Q: The site features an arginine on a strand of the target, a YjbQ family protein from a Bacillota bacterium. How does a 66-residue minibinder meet it?

The target: MASPRATARPGWTALRVRSRARVDLVDITETVEATLPAQAEGALALFTPHTTAALLVNEGEPGLLQDLVAWLERVAPREGAYAHNRVDRNADAHLRAVLLGPSLLVPVAGGRLHLGTWQRLFLAELDGPRSREVLVRLL

The starting binder: MAKKVKVRVKKRGKLYFPFIEYDDGTTVIPMPVDDENELENAKDFVKEDLGEDDVELEIEIEEDNR

A: That is target Arg16. The binder's third strand pairs with the backbone there and at target Ala14, its second strand covers the target helix around Thr31 and Ala34, and its own helix faces target Arg5, Arg16 and Arg18. Every structure and change in binding here is a prediction, with no measurement behind it.

Q: With the starting design as incumbent, what does binder Val28 to His do in the third strand?

A: Predicted binding is reduced. Valine rests against target Arg16, and the histidine variant cannot be placed reliably, so its contacts are unknown.

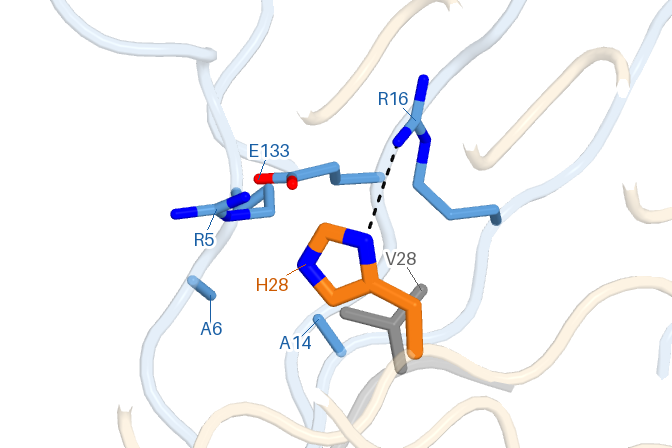
Val28 to His near target Arg5, Ala14 and Arg16, with the old side chain gray, the new one orange and target residues blue. Each close-up shows one of several predicted models, with close polar atoms joined by dashes; the discussion ignores those that don't recur across predictions.

Q: What about binder Leu15 to His in the second strand, with Thr27 to His in the third?

A: The pair is computed to be unfavorable. Leu15 has no lasting target contact, while Thr27 hydrogen-bonds to target Ala14, backbone to backbone. The variant's placement is uncertain, and neither histidine can be singled out.

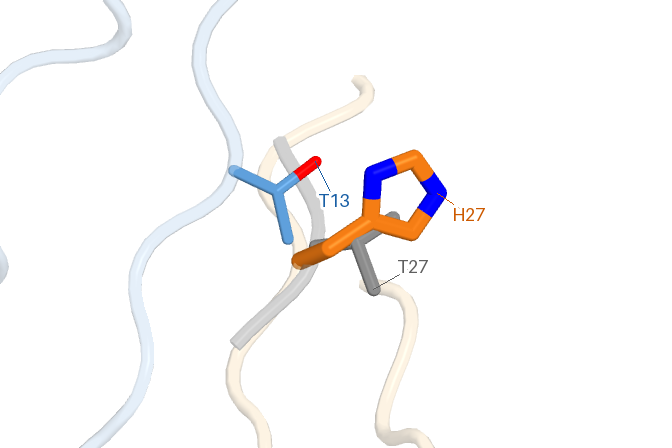
Thr27 to His beside target Thr13.

Q: And binder Leu15 to Gly, with Asp24 to Tyr in a loop?

A: Predicted binding is reduced. Asp24 only grazes target Ser3, Arg5 and Ala8. Glycine may loosen the second strand, but no dependable arrangement emerges to show which substitution matters.

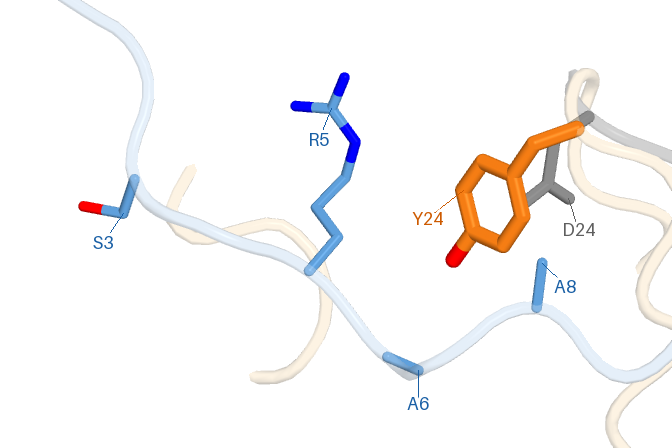
Asp24 to Tyr near target Ser3, Arg5 and Ala8.

Q: How does binder Phe17 to Met, in the second strand, fare alongside Asp49 to Asn in the helix?

A: Together they are computed to be unfavorable. Phe17 covers target Glu30, Thr31 and Ala34, and Asp49 forms salt bridges with target Arg5 and Arg16. Losing either the ring or the charge could matter, and the modelled complex is too uncertain to say.

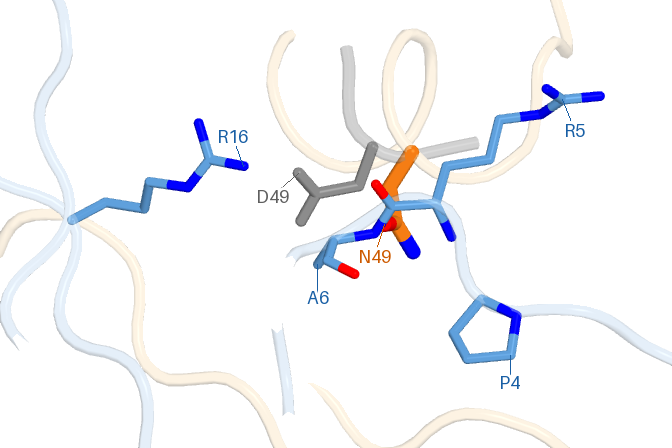
Asp49 to Asn near target Arg5 and Arg16.

Q: What of binder Asp49 to Met alone?

A: Predicted binding is reduced, with no trustworthy placement. Methionine cannot form the salt bridges to those target arginines, which suggests the charge is useful.

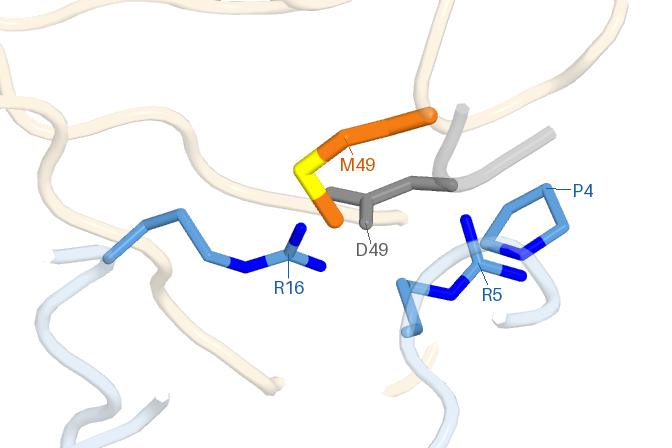
Asp49 to Met near target Pro4, Arg5 and Arg16.

Q: And binder Asp49 to Trp?

A: This is computed to be unfavorable too. Tryptophan can in principle stack against arginine, but the variant finds no convincing fit, and it also lacks the negative charge.

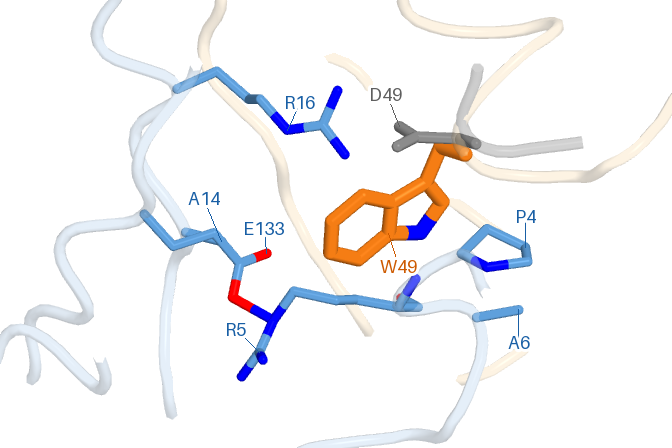
Asp49 to Trp near target Arg5, Arg16 and Glu133.

Q: Back in the third strand, what does binder Val28 to Tyr do?

A: Predicted binding is reduced, and the placement is again unreliable. Taken with histidine, this suggests that a compact, strand-favoring valine suits the space beside target Arg16 better than a ring does.

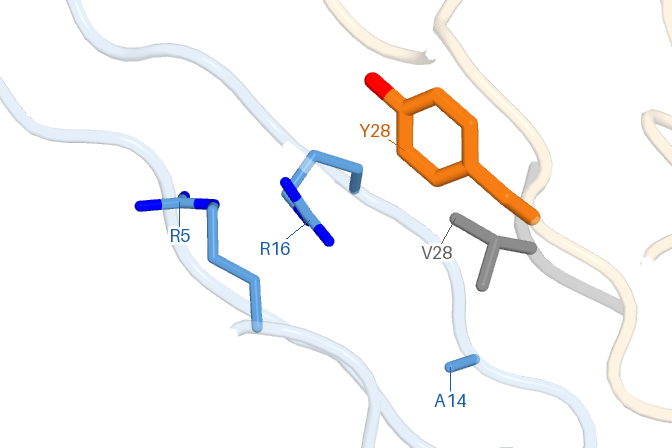
Val28 to Tyr near target Arg5, Ala14 and Arg16.

Q: What happens with binder Leu15 to Lys?

A: Predicted binding is improved, and this variant becomes the incumbent. Where leucine makes no consistent contact, lysine lies along target Glu30 and forms a salt bridge with it, the likely source of the gain. Binder Thr27 also settles against target Thr13.

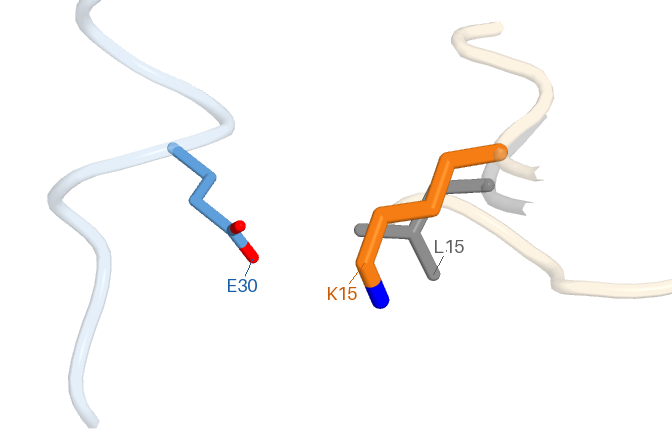
Leu15 to Lys beside target Glu30.

Q: And binder Ile29 to Val, in the third strand?

A: The substitution is computed to be favorable and is carried forward. Valine keeps the backbone hydrogen bonds to target Ala14 and Arg16 but gives up isoleucine's contacts with target Thr13, Leu15 and Thr35. A smaller side chain may let the strands sit more comfortably, though the contacts alone do not explain the gain.

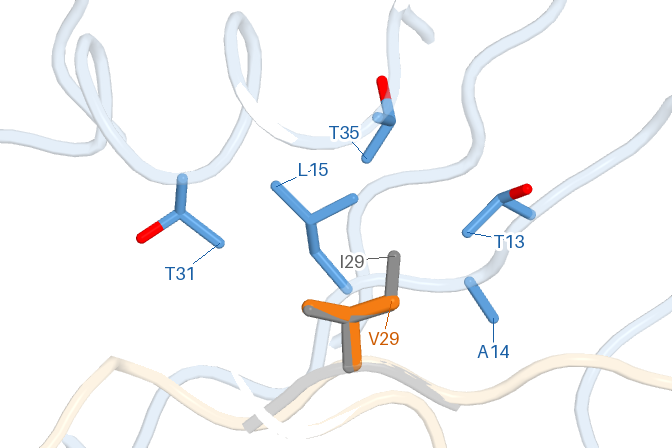
Ile29 to Val among target Thr13, Leu15, Thr31 and Thr35.

Q: What about binder Thr26 to Asn in the same strand, with Phe45 to Val in the helix?

A: Predicted binding is improved, and both join the incumbent. Asn26 touches target Ala8 as threonine does, while Val45 only brushes target Arg16, where phenylalanine leans on Arg16 and Arg18. Elsewhere, binder Arg12 gains a salt bridge to target Glu33 but nears the like-charged target Arg112, and binder Met31 loses touch with target Thr31. Neither substitution can take the credit alone.

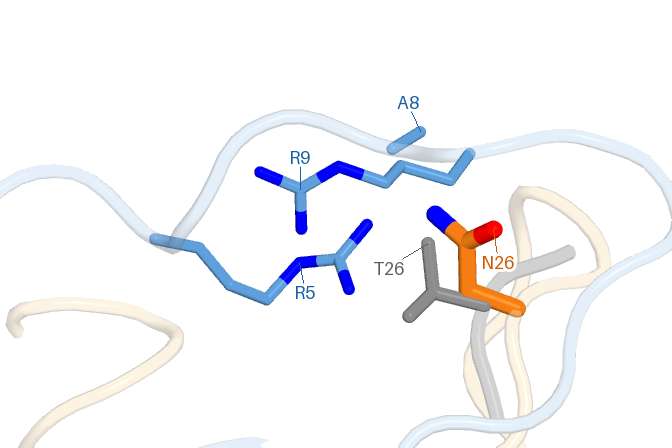
Thr26 to Asn near target Arg5, Ala8 and Arg9.

Q: How does binder Gly51 to Asp fare, in the loop after the helix?

A: Predicted binding is essentially unchanged, so the incumbent stays. Neither residue engages the target consistently, leaving the new charge without a partner there.

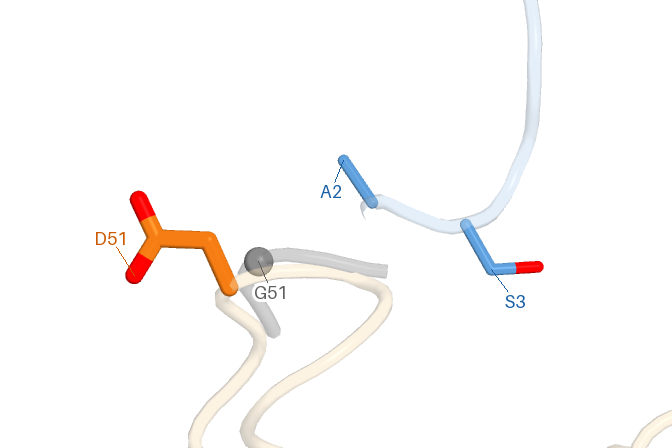
Gly51 to Asp near target Ala2 and Ser3.

Q: What does binder Phe17 to Leu do?

A: Predicted binding is sharply reduced. The ring spans target Glu30, Thr31 and Ala34, whereas leucine reaches only Thr31. Binder Lys15 also loses its salt bridge to target Glu30, and binder Arg66 leaves target Ala38. The broad aromatic face appears to hold this side of the binder against the target helix.

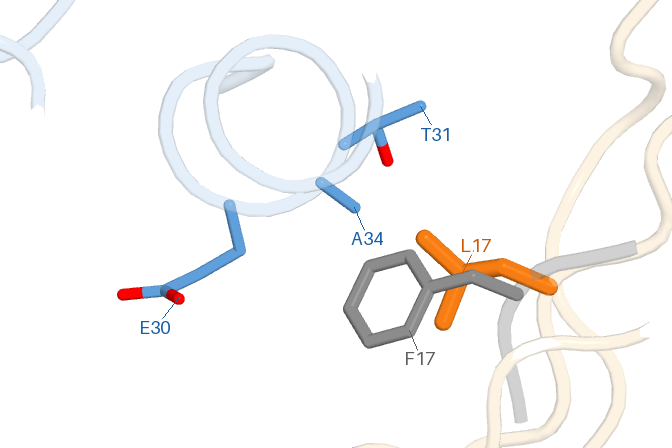
Phe17 to Leu against target Glu30, Thr31 and Ala34.

Q: And binder Pro30 to Leu in the third strand, with Gly51 to Ile?

A: The pair is computed to be favorable and makes the new incumbent. Proline merely skims target Arg16 and Thr31, while leucine lies against Arg16, whose long side chain offers nonpolar surface. Binder Val29 and Met31 both gain contact with target Thr31. Ile51 has no regular target partner, so leucine is the likelier contributor, though the variant does not separate them.

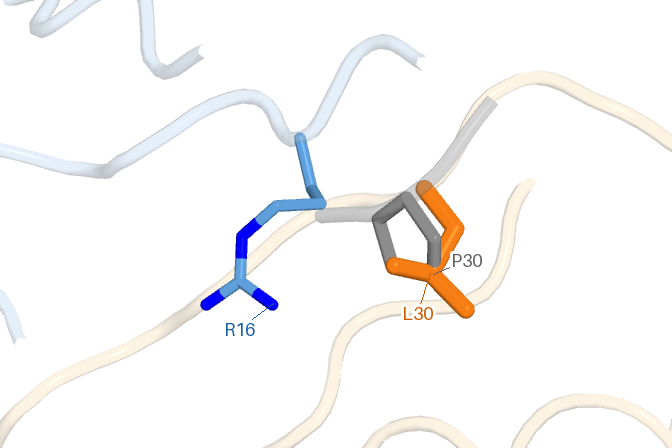
Pro30 to Leu beside target Arg16.

Q: What about binder Met31 to Arg, in the loop after that strand, with Leu50 to Ile in the helix?

A: This is computed to be strongly unfavorable. Methionine nestles among target Val17, Ile28 and Thr31; arginine abandons that largely nonpolar patch and ends up near the like charge of target Arg20. Position 50 only shifts a faint contact from target Arg5 to Pro4. Binder Glu52 picks up target Met1, but binder Arg12 loses its bridge to target Glu33. The new arginine is the likelier cause, though it is not tested alone.

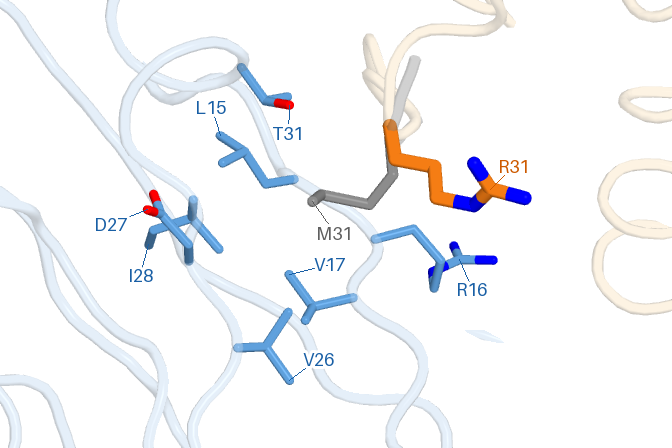
Met31 to Arg near target Val17, Ile28 and Thr31.

Q: And binder Leu50 to Ile with Arg12 to Met, in the first strand?

A: Predicted binding is about unchanged, and neither is kept. Met12 retains the contact with target Ala34 but sheds both the salt bridge to target Glu33 and the closeness to target Arg112, effects that may cancel. Ile50 makes no lasting target contact, and its apparent tolerance here adds to the suspicion that Arg31 causes the previous loss.

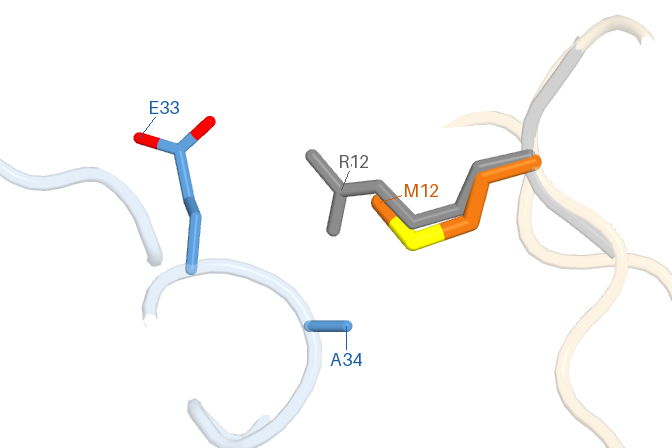
Arg12 to Met beside target Glu33 and Ala34.

Q: What does binder Asp49 to Gln do?

A: Predicted binding is greatly reduced. In the incumbent, Asp49 forms a salt bridge with target Arg16 and hydrogen-bonds through its backbone to target Arg5. Glutamine instead hydrogen-bonds to Arg16 and touches target Arg18. Every replacement tried here is neutral and comes with a loss, so the negative charge is probably what counts.

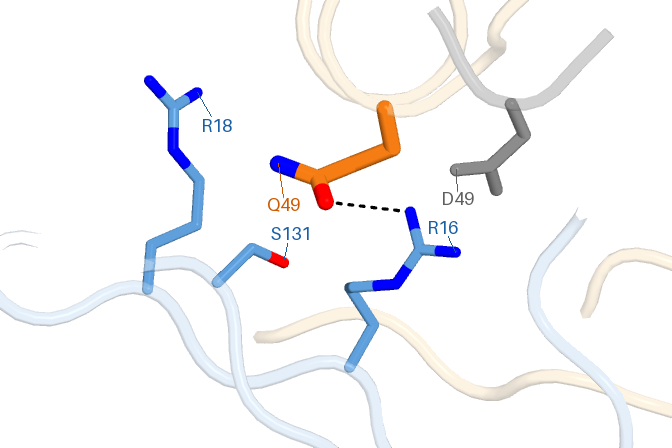
Asp49 to Gln near target Arg16, Arg18 and Ser131, with the old binder laid onto the new pose.

Q: How about binder Met31 to Ala, with Glu48 to Ile in the helix?

A: They are computed to be unfavorable. Alanine is too short to reach across target Val17, Ile28 and Thr31, and only grazes Arg16 and Thr31. Isoleucine forfeits Glu48's salt bridge with target Arg18. Either loss could be responsible, despite a new contact between binder Arg66 and target Leu36.

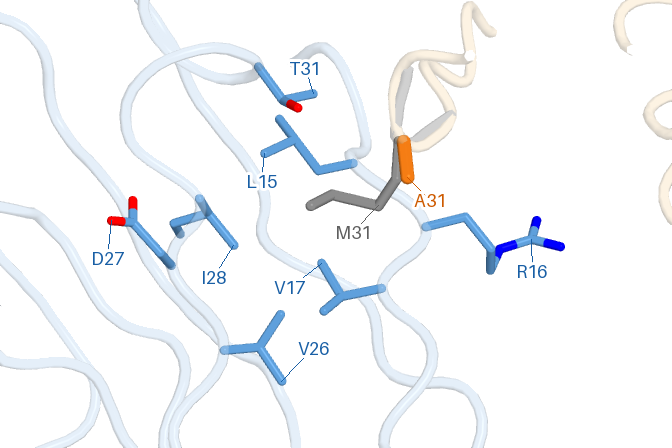
Met31 to Ala near target Val17, Ile28 and Thr31.

Q: And binder Phe19 to Tyr, in the second strand?

A: Predicted binding is reduced by a wide margin. Phenylalanine sits against target Ala34 and Thr35, while tyrosine holds no stable contact. Binder Val28 also loses target Arg16, and binder Val29 loses target Leu15 and Thr31, as new contacts appear at target Met1 and Ala2. The added hydroxyl may not fit this spot, unsettling the neighboring strand.

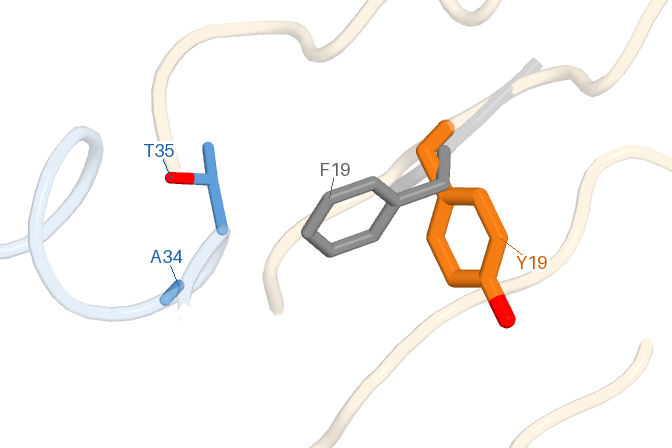
Phe19 to Tyr beside target Ala34 and Thr35.

Q: What about binder Leu30 to Pro with Met31 to Gly?

A: The combination is computed to be unfavorable. Proline keeps only a glancing contact with target Arg16, glycine vacates the patch at target Val17 and Ile28, and binder Val29 loses target Thr31. Binder Asn26 gains a hydrogen bond to the backbone of target Arg9, and binder Arg66 meets target Leu36, evidently without compensating. The two substitutions' shares cannot be separated.

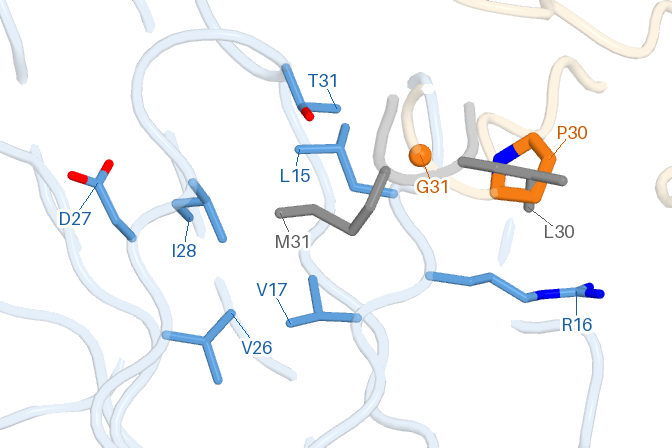
Leu30 to Pro and Met31 to Gly near target Arg16, Val17, Ile28 and Thr31.

Q: Which design comes out best overall?

A: The incumbent carrying Leu15 to Lys, Thr26 to Asn, Ile29 to Val, Pro30 to Leu, Phe45 to Val and Gly51 to Ile. Its predicted binding is greatly improved over the start, and its interface is modelled with confidence.

Its sequence: MAKKVKVRVKKRGKKYFPFIEYDDGNTVVLMPVDDENELENAKDVVKEDLIEDDVELEIEIEEDNR

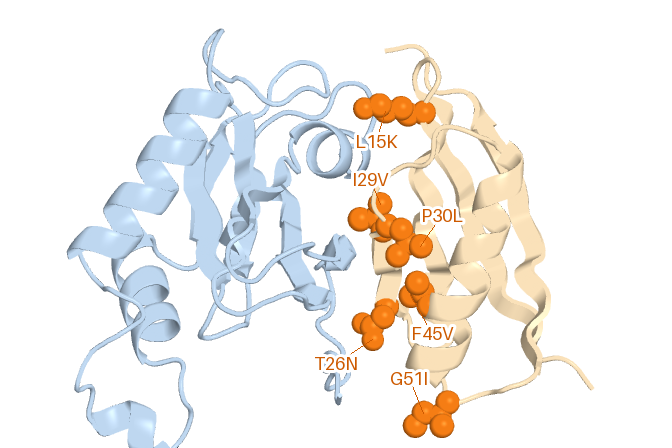
The whole final complex, with the target pale blue, the binder pale orange and side chains that differ from the start as orange spheres.

Q: What does this target want from a binder?

A: The predictions favor a strand paired with the backbone of target Ala14 and Arg16, with compact valines at binder positions 28 and 29 and probably leucine at 30. Against the target helix they favor phenylalanines at binder 17 and 19, and a lysine at 15 to meet target Glu30. A long nonpolar side chain such as binder Met31 appears to suit target Val17, Ile28 and Thr31. Target Arg16 calls for the negative charge of binder Asp49, and target Arg18 may benefit similarly from binder Glu48. Binder positions 12, 50 and 51 look more tolerant.

They disfavor rings at binder 28, a neutral residue at 49, leucine in place of the ring at 17 and an added hydroxyl at 19. Judging from paired substitutions only, a positive or very small residue at binder 31 is also best avoided.